Target sequence: MIFDGDHTTVAGTVQAKATPFALDGRHIAHEDDAVFCPVCKTIGKIKCIGPRIPMTGPDGRRVALSDDLCVCKCPAPPLLIPSQHVMSVDV

Starting binder sequence: SERYRILEAVPDRPGAVQIAEVASFAEAVRIVLDRARRIKRERGYRARMHFYDTERGERWALLLATDPRDPRRRVIYLIAPRSVLARMFPGYQ

In silico complex, binder last:
């Protein structure tokens, strides 16, 4: 799951502070939330791709997950990286 | 204690399906890890589980098993109590 302040594969920064929907006191990122991209120096938007659990915020926007896209001016869209979990396990 | 629900989302089907409901978080984790190991073995997907705690101390987890060549090709598992799911999904039963 992607939260405000998470990064992209090119060190972009997710900006979800305006989103009122929070779990455990952190703002959850959603589709169309802003992402600053330092490579192309633009504000991109989150694009949700592929299968997902149908999690939506109060405004109906889909919750952003790992490997969803930062759509900016980069030729290959950077991917979102989760970083705010308690623990992770590789299978 | 509240039971744990396991939801699955796959590329070829809309939405998510509850595949199990179990008494403990550890049991839910075991079920999902077994499925992820099978997917990794059969399809070559990379799989990682992320663990979370709510402010109330409720545990939940999310696993993504993803084709390393195409992130749109993935299987997702969500482990959570019903009360946590209801907060994540407006109107969840």
């Amino acid at each position: 799951m992607i939260f405000d302040g998470d990064h992209t594969t090119v060190a972009g920064t997710v900006q979800a502070k305006a989103t009122p929907f929070a779990l455990d006191g952190r703002h959850i990122a959603h589709e169309d939330d802003a992402v600053f991209c330092p490579v192309c120096k633009t504000i991109g938007k989150i694009k949700c791709i592929g299968p997902r659990i149908p999690m939506t915020g109060p405004d109906g926007r889909r919750v952003a997950l790992s490997d969803d896209l930062c759509v900016c001016k980069c030729p290959a869209p950077p991917l979102l990286i989760p970083s705010q979990h308690v623990m992770s396990v590789d299978v | 204690s509240e039971r744990y629900r396991i939801l699955e989302a796959v590329p070829d089907r809309p939405g998510a399906v509850q595949i199990a409901e179990v008494a403990s978080f550890a049991e839910a984790v075991r079920i999902v890890l077994d499925r992820a190991r099978r997917i990794k073995r059969e399809r070559g997907y990379r799989a990682r589980m992320h663990f979370y705690d709510t402010e109330r101390g409720e545990r939940w987890a999310l696993l993504l098993a993803t084709d390393p060549r195409d992130p749109r090709r993935r299987v997702i598992y969500l482990i959570a109590p019903r009360s946590v799911l209801a907060r994540m999904f407006p109107g969840y039963q």

The target is a PAAR domain-containing protein, possibly one domain of it, and the binder is a 93-residue minibinder. The binder's third strand pairs with the target's end segment, Val86 to Val91, while other binder residues meet target loops around Met1, Asp24, Ile53 and Ser66. All structures and binding changes here are computed by a model, not measured.

Every replacement is in the binder, and residues belong to the binder unless marked as the target's. Each mutant is built on the running best, initially the starting design.

Problem. Ala9 grazes target Pro51, Arg52 and Ile53, while Phe51 pairs with the backbone of target Val86 and Met87. What does A9D/F51R do to the predicted strength of the complex?

Solution. It weakens it greatly, and the model cannot place the binder reliably. Charges may be unwelcome at these largely nonpolar spots, though either replacement could be responsible.

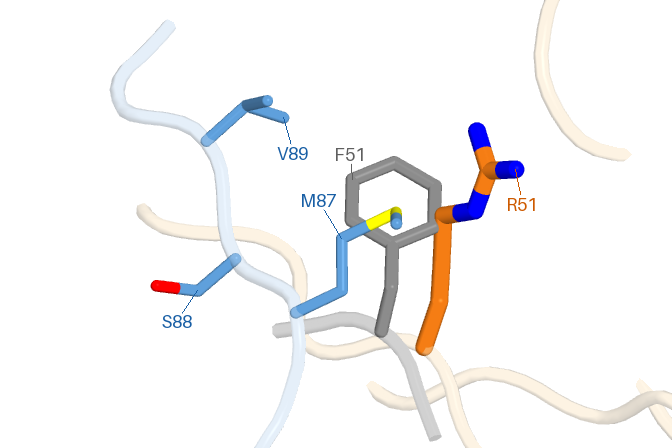
F51R beside target Met87, Ser88 and Val89, with the old side chain gray, the new one orange and target residues blue. Each close-up shows one of several predicted models, with close polar atoms joined by dashes; the text counts only contacts that most of the models share.

Problem. Phe51 also rests on target Met87 and Val89. Arg74 hydrogen-bonds to target loop backbone and forms a salt bridge with target Asp68. Does F51Y/R74Q make the modelled association less stable?

Solution. No, predicted stability is about the same. Tyr51 keeps the backbone pairing. Gln74 loses the arginine's bonds but hydrogen-bonds to target Arg52, formerly a like-charged neighbor, which may compensate.

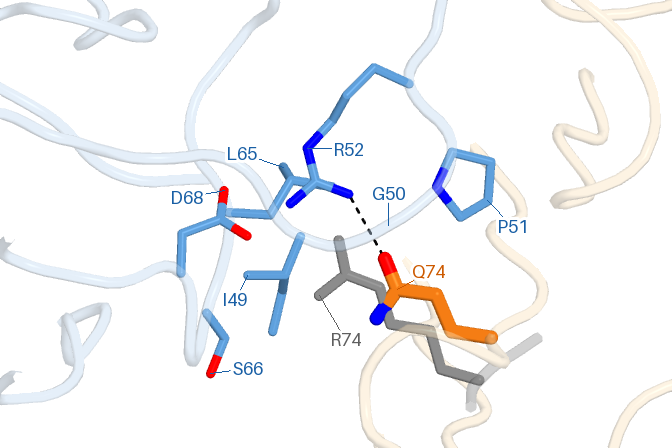
R74Q with target Pro51, Arg52, Ser66 and Asp68.

Problem. Leu62, in the fourth strand, brushes target Met1 and Leu65, and loop residue Pro71 touches target Ile49. Would L62G/P71A be expected to raise or lower binding?

Solution. Lower it sharply, most likely, and no dependable pose emerges. Glycine in a strand and the loss of a proline both add flexibility, which may unsettle the binder's fold.

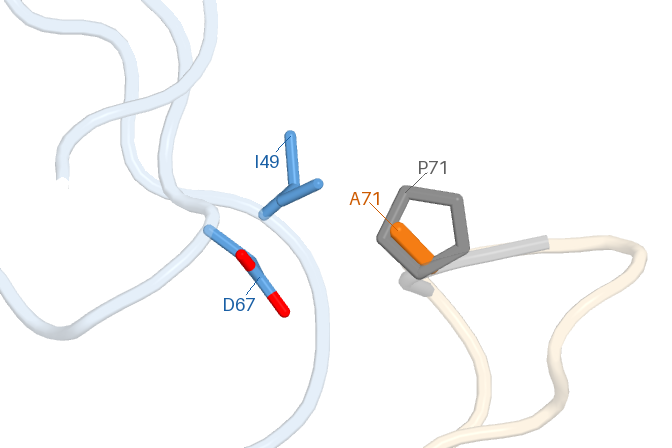
P71A with target Ile49 and Asp67.

Problem. Arg48, on the pairing strand, touches target Ser88 and forms a salt bridge with target Asp90. Pro71 lies against target Ile49. How would R48K/P71M change the predicted interaction?

Solution. It likely wouldn't change it. Lys48 keeps both contacts, suggesting that either positive side chain serves. Met71 reaches target Asp67 and Leu79 instead, so proline seems dispensable here.

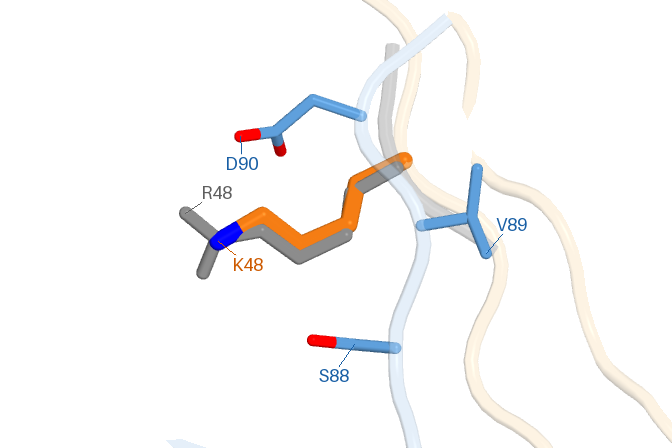
R48K with target Ser88, Val89 and Asp90.

Problem. Glu8 has no lasting target contact, and Ala36, in the first helix, sits against target Val91. Does E8K/A36G sacrifice predicted binding strength?

Solution. Yes, the model says it does. Lys8 also stays clear of the target, and Gly36 hardly reaches target Val91. Losing a methyl group and loosening the helix could explain this, but the charge reversal may contribute.

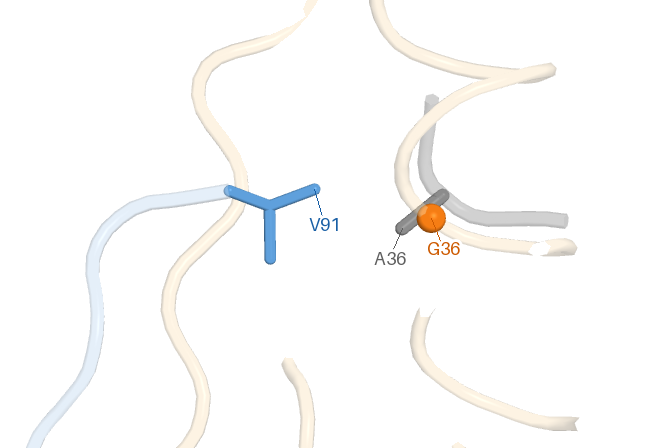
A36G with target Val91.

Problem. Leu33 in the first helix and Leu63 in the fourth strand both skim target Val91. Does L33V/L63F affect how the binder is predicted to bind?

Solution. It seems to: modelled binding weakens. Val33 remains marginal, and Phe63 now presses on target Val91, but Arg37 and Ala47 lose their packing there. The ring may crowd this pocket, or valine may suit the helix poorly.

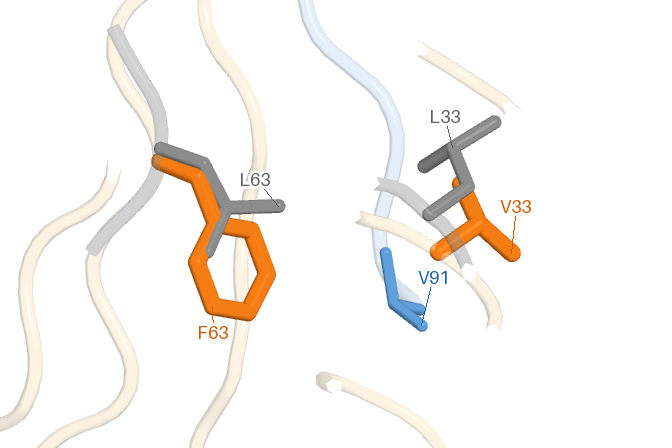
L33V and L63F with target Val91.

Problem. Leu64, in the fourth strand, only just meets target Ser66. What does L64K do to the computed strength of the complex?

Solution. It strengthens it in the model, and this mutant becomes the running best. Lys64 lies against target Ser66, hydrogen-bonds to it and forms a salt bridge with target Asp67. It plausibly fits this polar patch better than leucine, though neighboring contacts shift too.

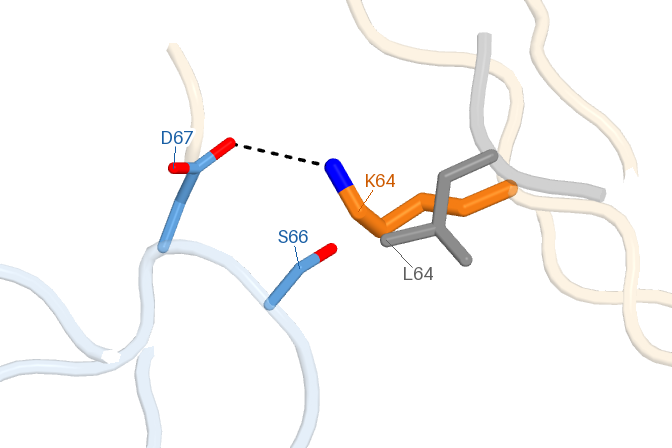
L64K with target Ser66 and Asp67.

Problem. Asp53, at the end of the pairing strand, touches target Val86. Does D53Q make the modelled association less stable?

Solution. No, predicted stability hardly moves, and the running best stands. Gln53 only brushes target Val86, so the aspartate's contact and charge seem to matter little.

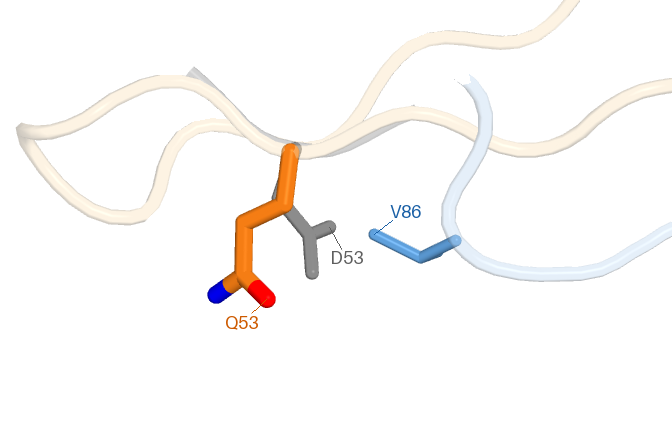
D53Q with target Val86.

Problem. Ala9 skirts target Pro51 to Ile53. Loop residue Glu55 makes a backbone hydrogen bond to target Asp24, despite their like charges. Would A9E/E55Y be expected to raise or lower binding?

Solution. Lower it greatly, most likely, with no trustworthy binding arrangement. Both mutants with an acid at position 9 behave this way, hinting that space there is tight, but each carries another replacement.

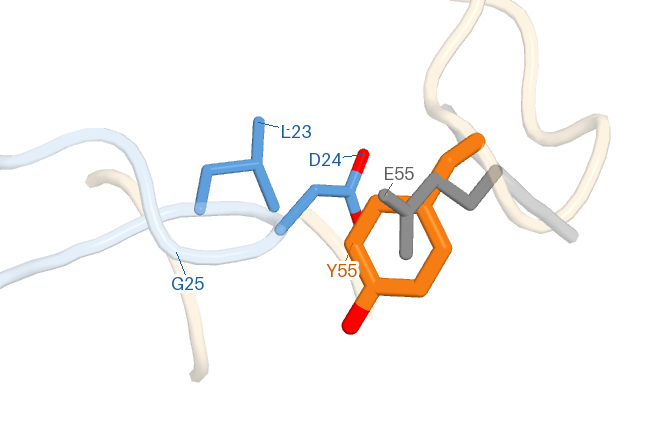
E55Y, laid onto the running best's pose, with target Leu23, Asp24 and Gly25.

Problem. Lys64 bonds to target Ser66 and Asp67. How would K64F change the predicted interaction?

Solution. It likely wouldn't change it, so lysine stays. Phe64 gives up the polar bonds and lies against target Leu65 and Ser66. Ring packing can apparently substitute for the salt bridge.

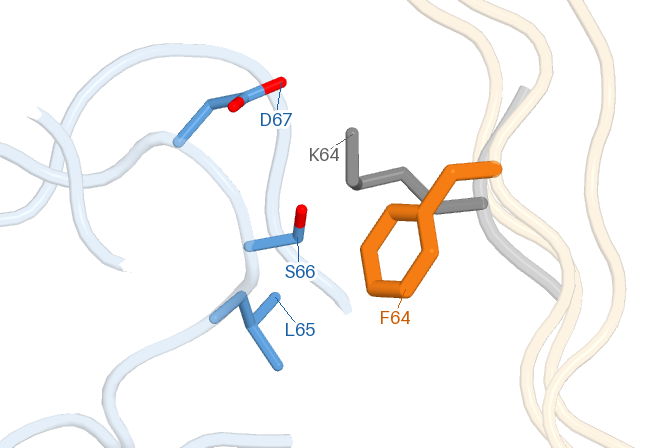
K64F with target Leu65, Ser66 and Asp67.

Problem. Lys64 again offers its hydrogen bond to target Ser66 and salt bridge to target Asp67. Does K64R sacrifice predicted binding strength?

Solution. Yes, the computed loss is large. Arg64 makes the same contacts as lysine, and small shifts elsewhere do not clearly explain the drop. Positive charge alone is evidently not enough here.

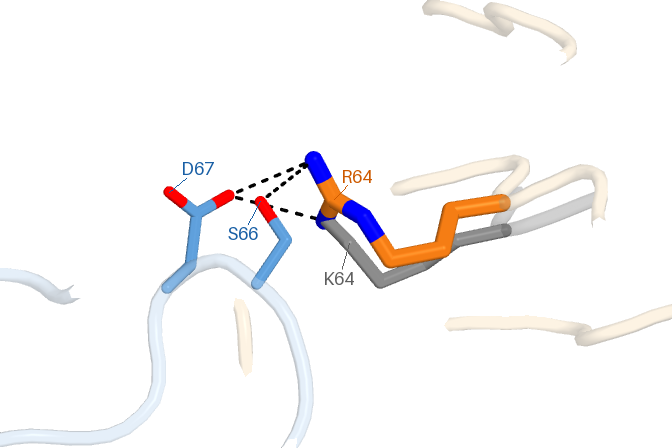
K64R with target Ser66 and Asp67.

Problem. On the pairing strand, Tyr52 hydrogen-bonds to the backbone of target Met1 and touches target Gln84 and His85, while Asp53 touches target Val86. Does Y52H/D53T affect predicted binding?

Solution. It seems to: modelled binding weakens severely. Neither new residue holds a stable contact. Since position 53 tolerates glutamine, losing tyrosine's reach is the likelier cause, although branched threonine is not tested alone.

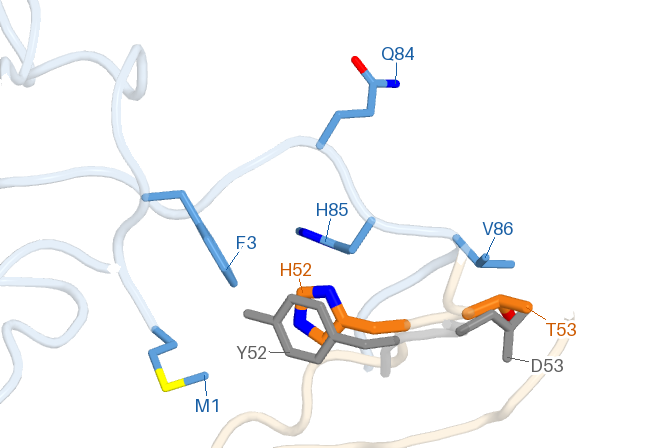
Y52H and D53T with target Met1, Phe3, Gln84, His85 and Val86.

Problem. Loop residue Arg72 leans on target Ile49, and Tyr92 has no consistent target contact. What does R72Q/Y92F do to the predicted strength of the complex?

Solution. It weakens it. Gln72 moves to target Gly50, and Phe92 gains target Ile53 and Pro54, while Trp60, Lys64 and Ile76 each lose some packing. These exchanges give no clear cause.

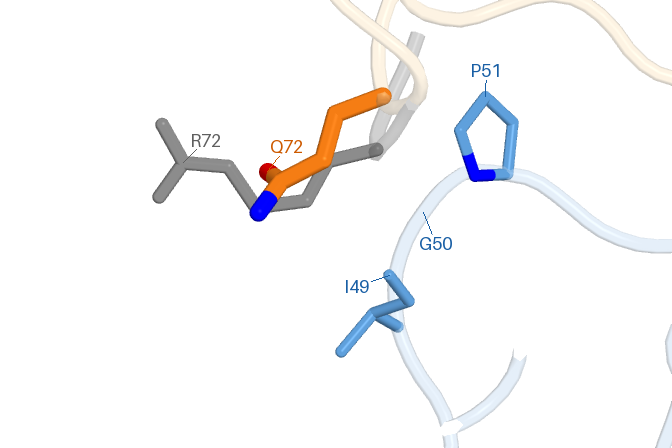
R72Q with target Ile49, Gly50 and Pro51.

Problem. Asp53 touches target Val86, and in the running best, loop residue Phe89 rests on target Val63. Does D53Q/F89W make the modelled association less stable?

Solution. No, predicted association becomes more stable, and both replacements enter the running best. Gln53 grazes target Arg26 and Val86, while Trp89 covers target Pro54 and Met55. D53Q alone is neutral, so the gain probably comes from the larger ring on this nonpolar loop.

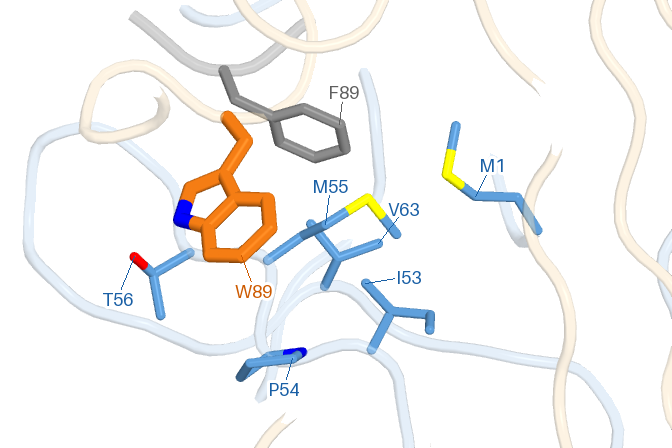
F89W with target Ile53, Pro54, Met55 and Val63.

Problem. Glu55 sits against the like-charged target Asp24, and Lys64 bonds to target Ser66 and Asp67. Would E55R/K64Y be expected to raise or lower binding?

Solution. Raise it, most likely, and both replacements join the running best. Arg55 removes the like-charge pairing and adds a hydrogen bond to the backbone of target Asp24. Tyr64 lies on target Ser66 and hydrogen-bonds to the backbone of target Met1. Either or both could supply the gain.

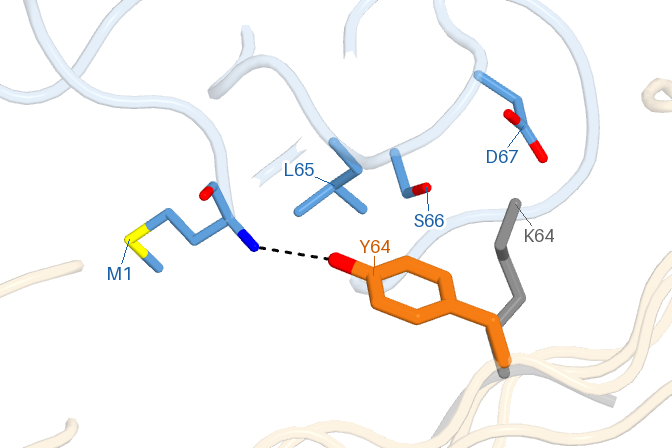
K64Y with target Met1, Leu65, Ser66 and Asp67.

Problem. Leu33 now rests on target Val91, and Phe51 pairs with the backbone of target Val86 and Met87. How would L33A/F51P change the predicted interaction?

Solution. It would weaken it. Ala33 scarcely reaches target Val91, and Pro51 touches target Val86 and Met87 without the backbone bonds. Proline has no amide hydrogen to donate, so it probably disrupts strand pairing, though the smaller Ala33 may also cost something.

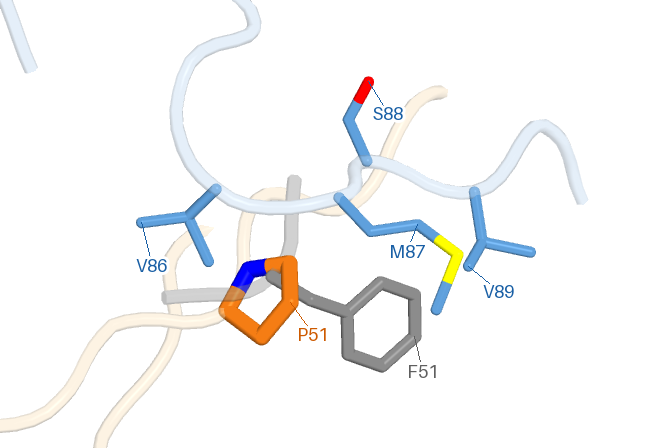
F51P with target Val86, Met87, Ser88 and Val89.

Problem. Arg55 hydrogen-bonds with target Asp24, and Tyr64 spans target Met1 and Ser66. Does R55L/Y64T sacrifice predicted binding strength?

Solution. Yes, modelled strength falls. Leu55 keeps its own backbone bond to target Asp24 but loses the bond to that residue's backbone. Thr64 only skims target Ser66 and Asp67. Shorter reach at either position could be the reason.

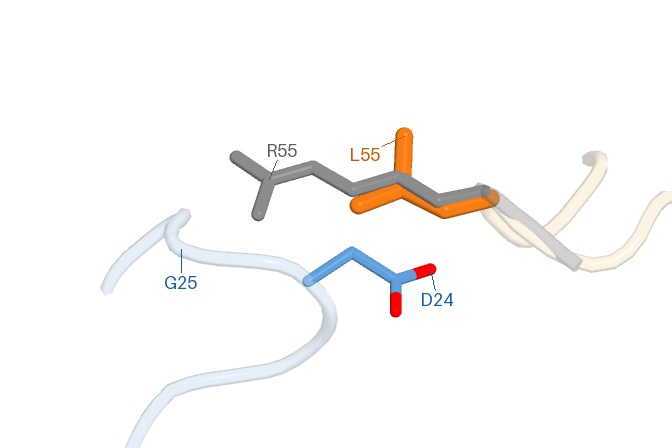
R55L with target Asp24 and Gly25.

Problem. Arg55 engages target Asp24, and Trp89 covers target Ile53, Pro54 and Met55. Does R55E/W89F affect predicted binding?

Solution. It seems to: computed binding weakens greatly. Glu55 again puts like charges together, and Phe89 shifts to target Met1, Met55 and Val63. The result fits a preference for arginine and tryptophan without separating their contributions.

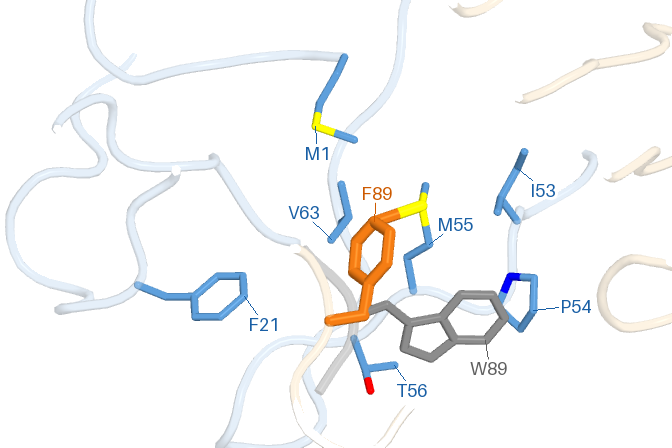
W89F with target Met1, Ile53, Pro54, Met55 and Val63.

The overall best carries D53Q/E55R/L64Y/F89W relative to the start. It is predicted to bind far better, with a confidently modelled interface.

Final binder sequence: SERYRILEAVPDRPGAVQIAEVASFAEAVRIVLDRARRIKRERGYRARMHFYQTRRGERWALLYATDPRDPRRRVIYLIAPRSVLARMWPGYQ

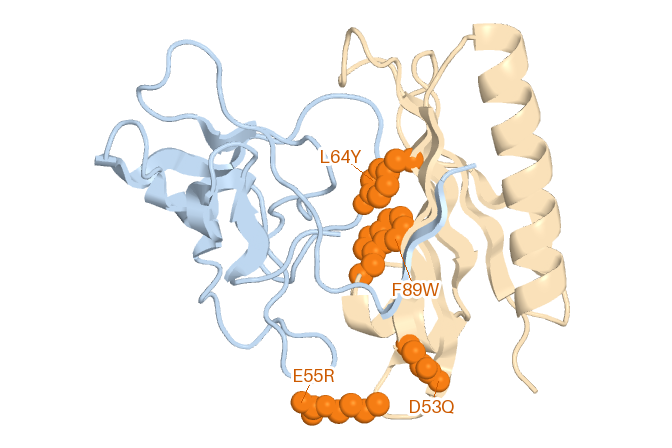
The whole final complex, with the target pale blue, the binder pale orange and side chains that differ from the start as orange spheres.

The predictions favor a binder whose positions 47, 49 and 51 pair with the backbone of the target's end segment. Along that strand, they favor a positive side chain at 48 for target Asp90, an aromatic ring at 51 against target Met87, and tyrosine at 52 reaching target Met1. Leu33 and Ala36 supply nonpolar packing around target Val91.

Beyond the strand, the model prefers tryptophan at 89 on the target's Ile53 to Met55 loop, and arginine at 55, beside target Asp24, together with tyrosine at 64. Lysine and phenylalanine also serve at 64. Positions 53, 71 and 74 appear more forgiving.

The clearest thing to avoid is arginine at 64. Evidence from paired replacements also argues against acids at 9 or 55, glycine at 36 or 62, proline or arginine at 51, histidine at 52, and extra bulk at 63.